The starting design is a 64-residue helical minibinder directed at a DUF3224 domain-containing protein from Actinomycetota. Every structure and binding outcome described here comes from prediction, not experiment.

Target sequence: MPSLAKSSFTIDNRDNTPVEWNGGPMTRARWTKTFTGELTGTSVVELILLGPDGDGPAIYLGVERFDCELAGRKGGFLLIHSASMLGEAHEASWTIVPGSGTGELAGLSGRGEITPEHDLILHYDLEE

Starting binder sequence: GEVDFKKFKTPEEMKEYMKKELPDDAKKRLEFLRRALRVTKDADKLIFLLNEMNIVAKLLAKKQ

The binder lays its third helix across the target's β-strands. On that helix, Ile47 rests against target Trp31, Leu47, Leu49 and Tyr60, while Leu50 fits among target Ala58, Ile59, Tyr60, Ala83, Ser84 and Met85. Binder Asn51 hydrogen-bonds to target Tyr60, and binder Asp44 forms a salt bridge with target Arg14. From the second helix, Arg34 and Arg38 pair with target Glu88 and Asp55, respectively.

All mutations are in the binder. Each design is built on and compared with the baseline, the best design up to that point.

## Design 1: I55V

Binder Ile55 packs against target Ile114, Pro116 and His118. With I55V, predicted affinity increases, and this design becomes the baseline. Valine gives up His118 but keeps the other contacts, and binder Asp44 gains a hydrogen bond to target Asn16. The shorter side chain may let the helix settle more comfortably.

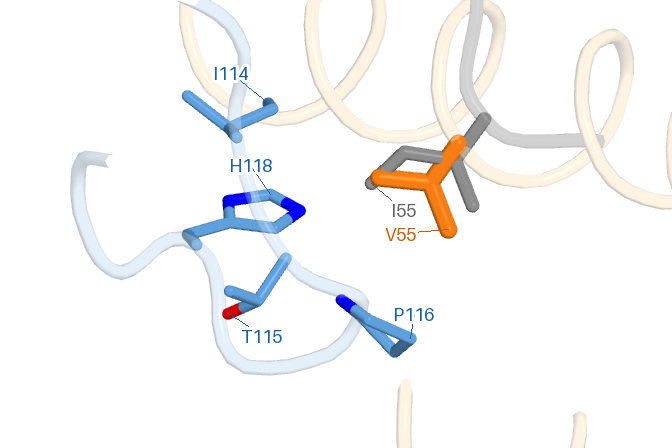
I55V beside target Ile114, Pro116 and His118, with the old side chain gray, the new one orange and target residues blue. Dashes in these pictures mark polar contacts in a single prediction; some don't hold up in repeat predictions, and the text doesn't count them.

## Design 2: I47V

I47V shortens a side chain that touches target Trp31, Leu49 and Tyr60. The mutation is predicted to be harmless but no improvement, so the baseline stays. Valine loses Leu49 while still meeting both aromatic rings, which appear to be the more important partners.

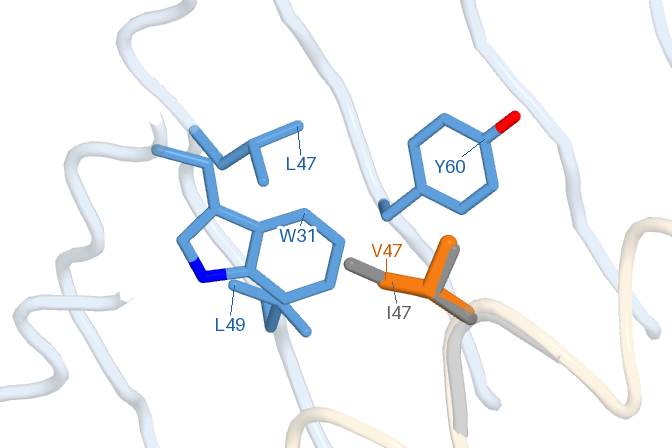
I47V with target Trp31, Leu47, Leu49 and Tyr60.

## Design 3: L37F+F48L+V55P

Binder Leu37 contacts target Ala58 and Met85, Phe48 lies against target His118, and Val55 meets target Ile114 and Pro116. The combination is computed to be highly unfavorable and is dropped. No reliable binding arrangement emerges. Proline lacks the backbone NH that a helix needs, making V55P a plausible cause, although the other mutations may contribute.

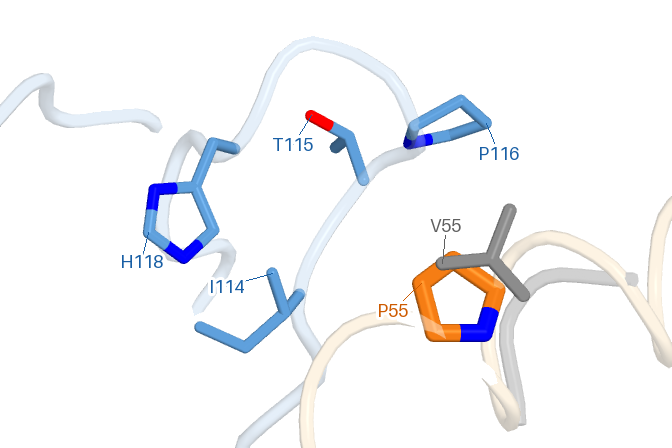
V55P with target Ile114, Thr115, Pro116 and His118.

## Design 4: M53I

Binder Met53 lies against target Met85 and His90. The modelled interaction gets weaker with M53I, leaving the baseline in place. Isoleucine retains both partners, but binder Asn51 loses contact with target Ile114. The branched side chain may shift the helix slightly in this sequence context.

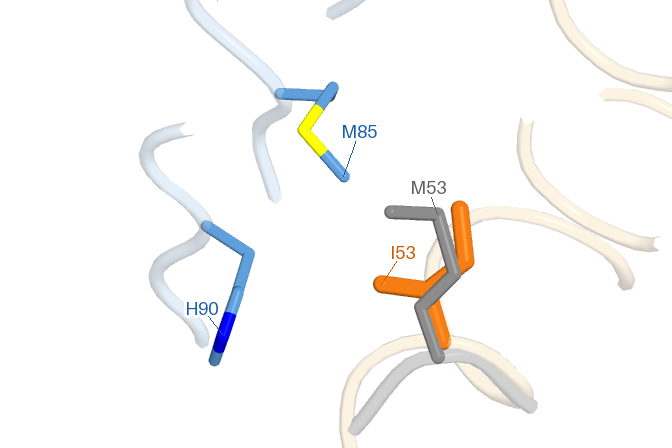
M53I with target Met85 and His90.

## Design 5: L37V+A43L+L46T+E52A

In the baseline, Leu37 touches target Ala58 and Met85, Ala43 grazes target Asn16, Thr27 and Leu49, Leu46 contacts target Leu49, and Glu52 hydrogen-bonds to target His118. Together, the mutations are expected to reduce affinity sharply, and none is kept.

Leu43 now packs against the residues alanine grazed, plus target Trp31, and Thr46 touches target Leu49 and Pro52. However, Val37 loses Ala58, Ala52 makes no lasting contact, and binder Leu50 separates from target Tyr60. These losses may outweigh the added packing, but no single mutation can be blamed.

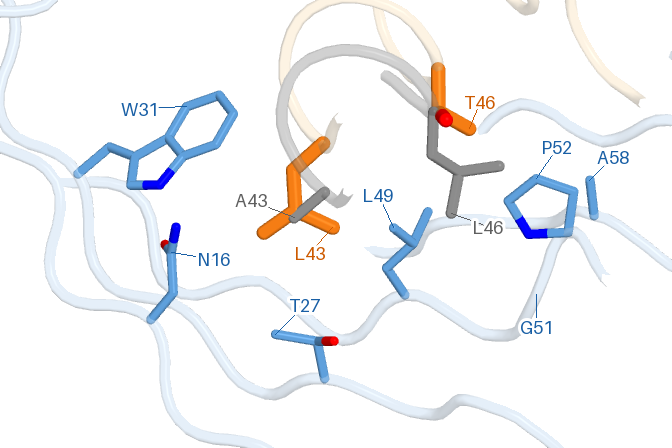
A43L and L46T near target Asn16, Thr27, Trp31, Leu49 and Pro52.

## Design 6: T40A+I47V+N54Y

Binder Thr40 sits in a loop just within reach of target Pro52, Ile47 touches target Trp31, Leu49 and Tyr60, and Asn54 meets target Ala92 and Trp94. This set is computed to be favorable and becomes the baseline.

Tyr54 keeps the asparagine's partners, adds packing on target Glu113 and Ile114, and hydrogen-bonds to Glu113. Ala40 remains peripheral, and Val47 again gives up Leu49. The aromatic ring's wider coverage is the likeliest source of the gain, though it is not tested alone.

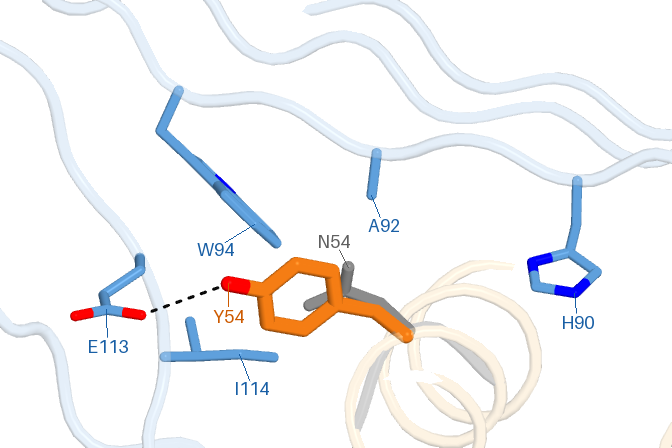
N54Y with target Ala92, Trp94, Glu113 and Ile114.

## Design 7: A57G

A57G removes a methyl group that only brushes target His90. Predicted affinity is essentially unchanged, and alanine stays. Glycine is similarly marginal to the interface, suggesting that this position contributes little.

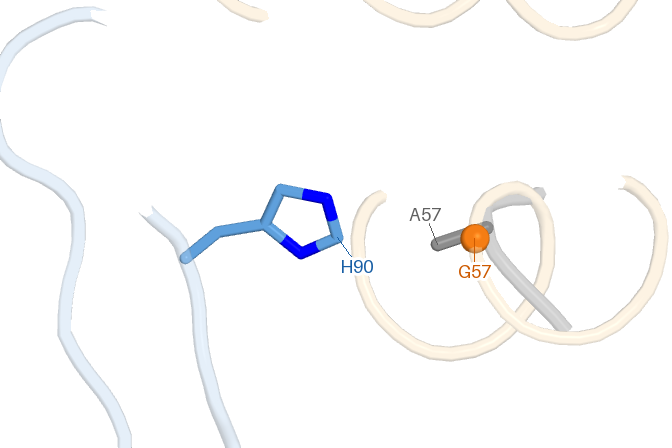
A57G beside target His90.

## Design 8: V47S

Binder Val47 packs against target Trp31 and Tyr60. V47S is predicted to be very harmful and is not retained. Serine touches Trp31 but loses Tyr60, and new contacts from binder Ala43 and Leu46 do not compensate. Since isoleucine and valine both serve here, the site seems to need a nonpolar group large enough to reach both rings.

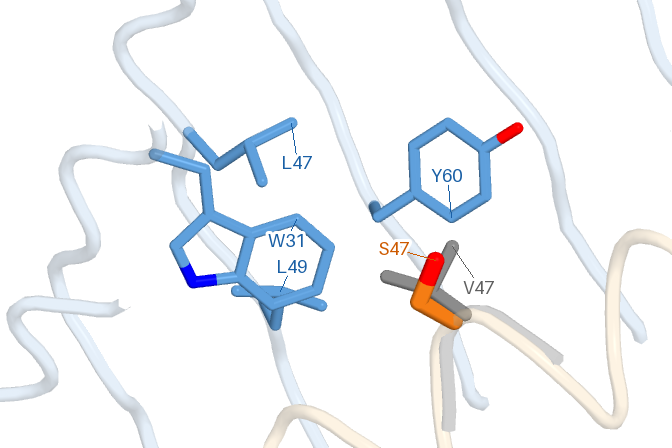
V47S with target Trp31, Leu47, Leu49 and Tyr60.

## Design 9: A43S+D44A+V55W

Binder Ala43 touches target Leu49, Asp44 forms a salt bridge with target Arg14, and Val55 contacts target Ile114 and Pro116. Predicted affinity decreases with these mutations, so the baseline stands.

Ser43 hydrogen-bonds to target Thr27. Trp55 spreads over target Glu113 through Pro116 and Ile121, and hydrogen-bonds to the Ile114 backbone. Meanwhile, Ala44 loses hold of the target and binder Phe48 leaves target His118. The lost Arg14 contact or crowding by tryptophan could be responsible; a broader footprint does not guarantee a better design.

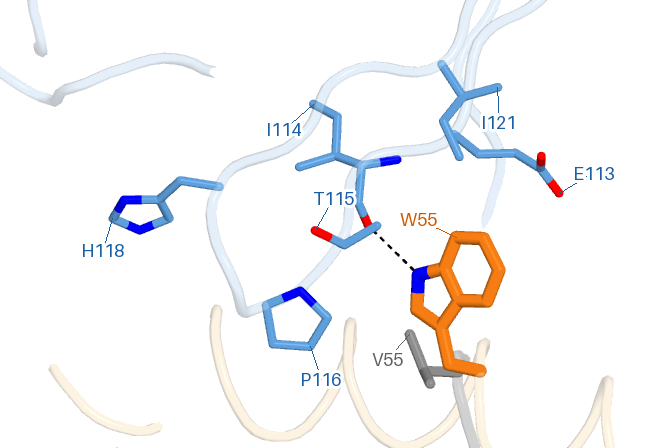
V55W with target Glu113, Ile114, Thr115, Pro116, His118 and Ile121.

## Design 10: K15Q+R34M+L50E+N51D

Binder Lys15 hydrogen-bonds to the backbone of target Pro116, and Arg34 touches target Glu88. Leu50 sits among target Ile59, Tyr60 and Ala83 through Met85, while Asn51 hydrogen-bonds to Tyr60 and contacts target Ile114. The modelled interaction gets much weaker, and the set is discarded. The binder has no dependable placement on the target. L50E is the main suspect because it puts a charge into a largely nonpolar site, but its effect is not isolated.

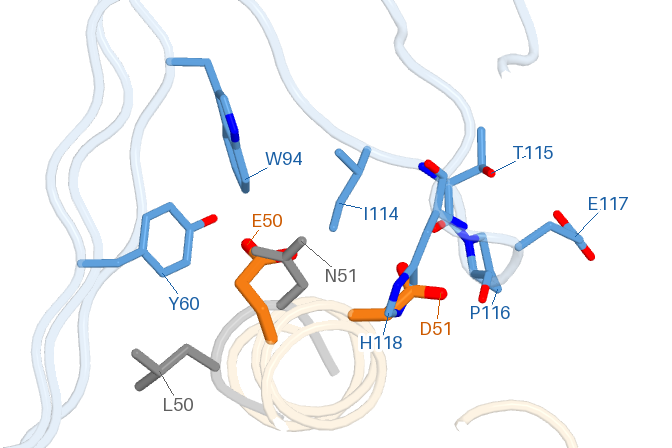
L50E and N51D, overlaid on the baseline's pose, near target Tyr60, Trp94, Ile114 and His118.

## Design 11: K15L+D44N+E52Q

This design replaces Lys15, hydrogen-bonded to the target Pro116 backbone, Asp44, paired with target Arg14, and Glu52, hydrogen-bonded to target His118. The mutations are expected to enhance affinity and are carried forward.

Leu15 packs against target Glu117. Asn44 stays against Arg14 and trades the salt bridge for a hydrogen bond to target Asn16. Gln52 packs on Pro116 and His118 and hydrogen-bonds to the target Thr115 backbone. Neutral amides may suit these sites because they can both donate and accept hydrogen bonds, although the credit belongs to the whole set.

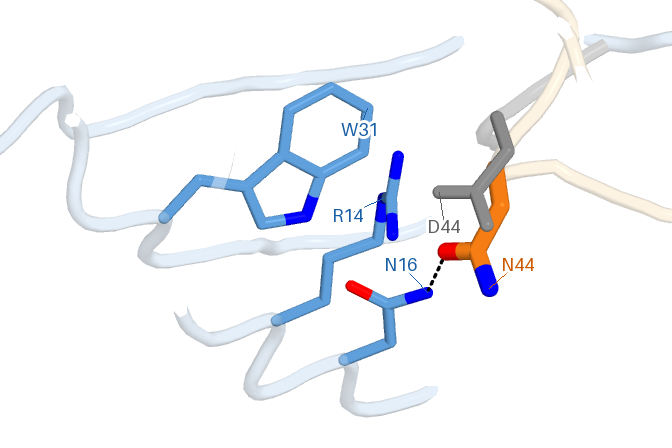
D44N with target Arg14, Asn16 and Trp31.

## Design 12: K41I

Binder Lys41, in the loop before the third helix, has only a glancing contact with target Pro52. K41I is computed to be strongly unfavorable, so lysine stays. Isoleucine is equally peripheral, and binder Arg38 loses its packing on target Asp55. These small contact changes do not explain so large an effect.

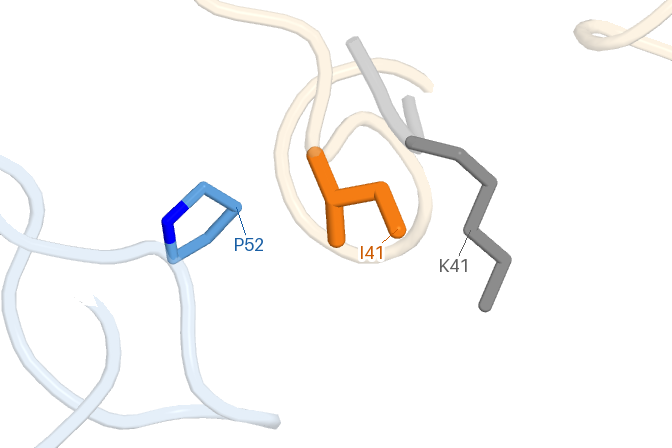
K41I beside target Pro52.

## Design 13: R34K+A43P+N51D+M53I

Binder Arg34 hydrogen-bonds to target His90, and Ala43 touches target Thr27. Asn51 hydrogen-bonds to target Tyr60 and packs on it along with Trp94 and Ile114, while Met53 contacts target Met85 and His90. The combination is predicted to be helpful and becomes the baseline.

Lys34 packs on Met85 and forms a salt bridge with target Glu88. Asp51 keeps the asparagine's contacts and adds a hydrogen bond to target His118. Pro43 only skims the target and sits near the helix start, where proline is readily accommodated. Ile53 retains just His90. The new polar contacts may drive the gain, and Lys34 covering Met85 might explain why M53I, unfavorable alone, is acceptable here. The result also shows that N51D need not disrupt the modelled complex.

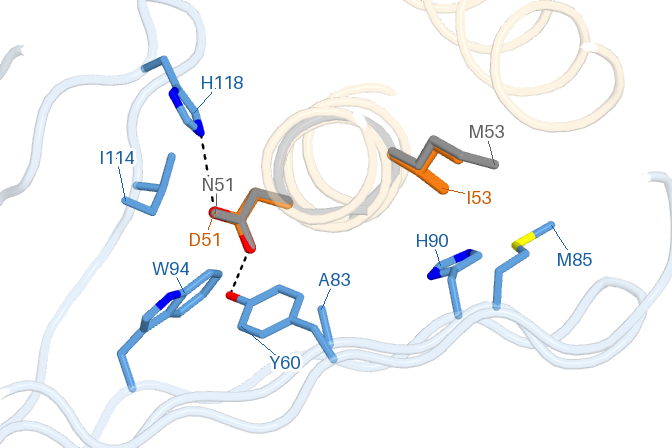
N51D and M53I with target Tyr60, Met85, His90, Trp94, Ile114 and His118.

## Design 14: N44E

Binder Asn44 rests on target Arg14 and hydrogen-bonds to target Asn16. N44E is computed to be neutral and is not adopted. Glutamate restores the Arg14 salt bridge and reaches target Ile11 and Trp31, but the Asn16 bond disappears, as does packing by binder Arg38 and Ala40. Gains and losses appear to cancel.

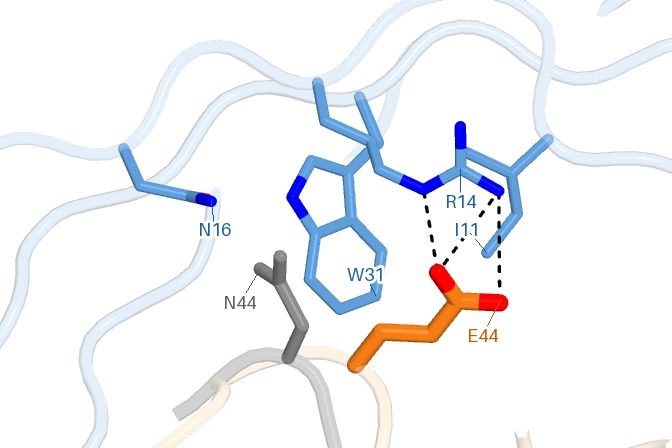
N44E with target Ile11, Arg14, Asn16 and Trp31.

## Design 15: N44E+V56A+A57G

Binder Asn44 engages target Arg14 and Asn16, Val56 has no persistent target contact, and Ala57 touches target His90. Mutating them together leaves predicted affinity about the same, and the baseline is unchanged. Glu44 again pairs with Arg14, Ala56 stays off the target, and Gly57 only grazes His90. Positions 56 and 57 seem to carry little of the interface.

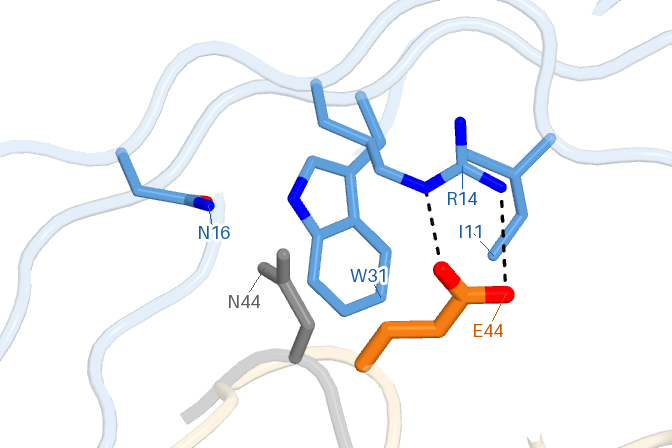
N44E near target Ile11, Arg14, Asn16 and Trp31.

## Design 16: E2P+N44E+L46I

Binder Glu2 makes no regular contact with the target, Asn44 meets target Arg14 and Asn16, and Leu46 packs on target Leu49 and Pro52. The modelled interaction is neither stronger nor weaker, so the baseline remains. Pro2 stays clear of the target, Glu44 forms its salt bridge, and Ile46 keeps leucine's partners, suggesting that either aliphatic shape fits.

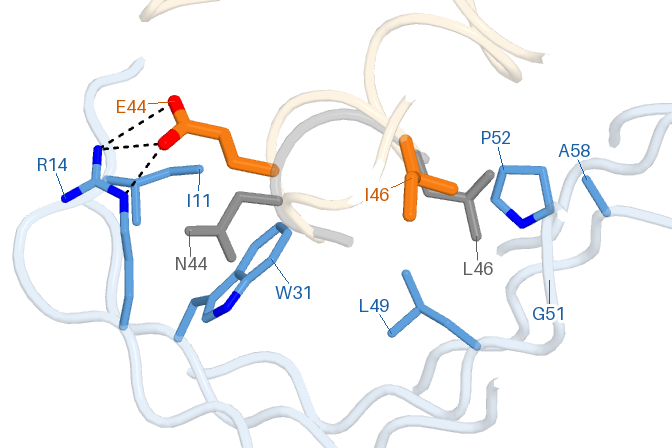
L46I and N44E with target Ile11, Arg14, Trp31, Leu49 and Pro52.

## Design 17: E2P

E2P alone alters a loop residue near the binder's N-terminus that has no stable target partner. It is expected to have no appreciable effect on affinity and is not kept. Proline does not engage the target either, consistent with a position outside the interface.

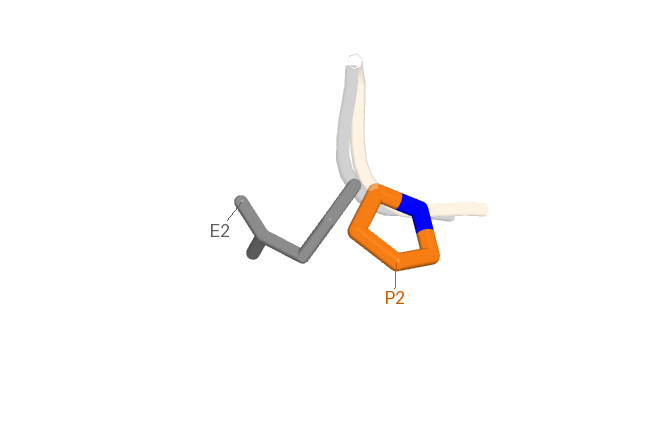
E2P, with no target residue near enough to be shown.

## What the target favors

Design 13 is the best overall, with a confidently modelled interface and much higher predicted affinity than the starting design. It carries K15L+R34K+T40A+A43P+D44N+I47V+N51D+E52Q+M53I+N54Y+I55V.

Final binder sequence: GEVDFKKFKTPEEMLEYMKKELPDDAKKRLEFLKRALRVAKDPNKLVFLLDQIYVVAKLLAKKQ

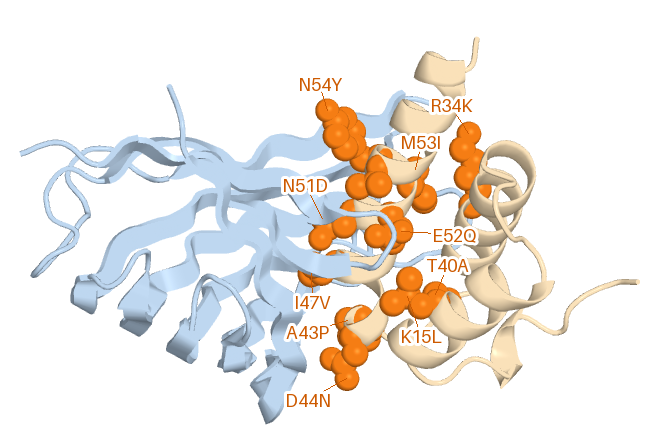
The final complex, with the target pale blue, the binder pale orange and side chains that differ from the start as orange spheres.

The predictions favor a helix with a nonpolar face against the target's strands. Binder position 47 needs a side chain such as valine or isoleucine against target Trp31 and Tyr60. Leu50 fills the site between target Tyr60 and Met85, flanked by binder Leu37 and by leucine or isoleucine at 46. Valine is preferred to isoleucine at 55, beside target Ile114 and Pro116, and the best design places a tyrosine at 54 over target Ala92 and Trp94.

Around this core, the favored combinations supply matched polar groups: Asp51 for target Tyr60 and His118, Gln52 for the target Thr115 backbone, and Lys34 and Arg38 for target Glu88 and Asp55. Position 44 accepts asparagine or glutamate next to target Arg14, while positions 2, 56 and 57 tolerate the changes tried.

The predictions argue most directly against serine at 47 and isoleucine at 41, and against isoleucine at 53 without accompanying changes. On the less certain evidence of combined mutations, they also disfavor a charge at 50, proline or tryptophan at 55, and alanine in place of the polar side chains at 44 and 52.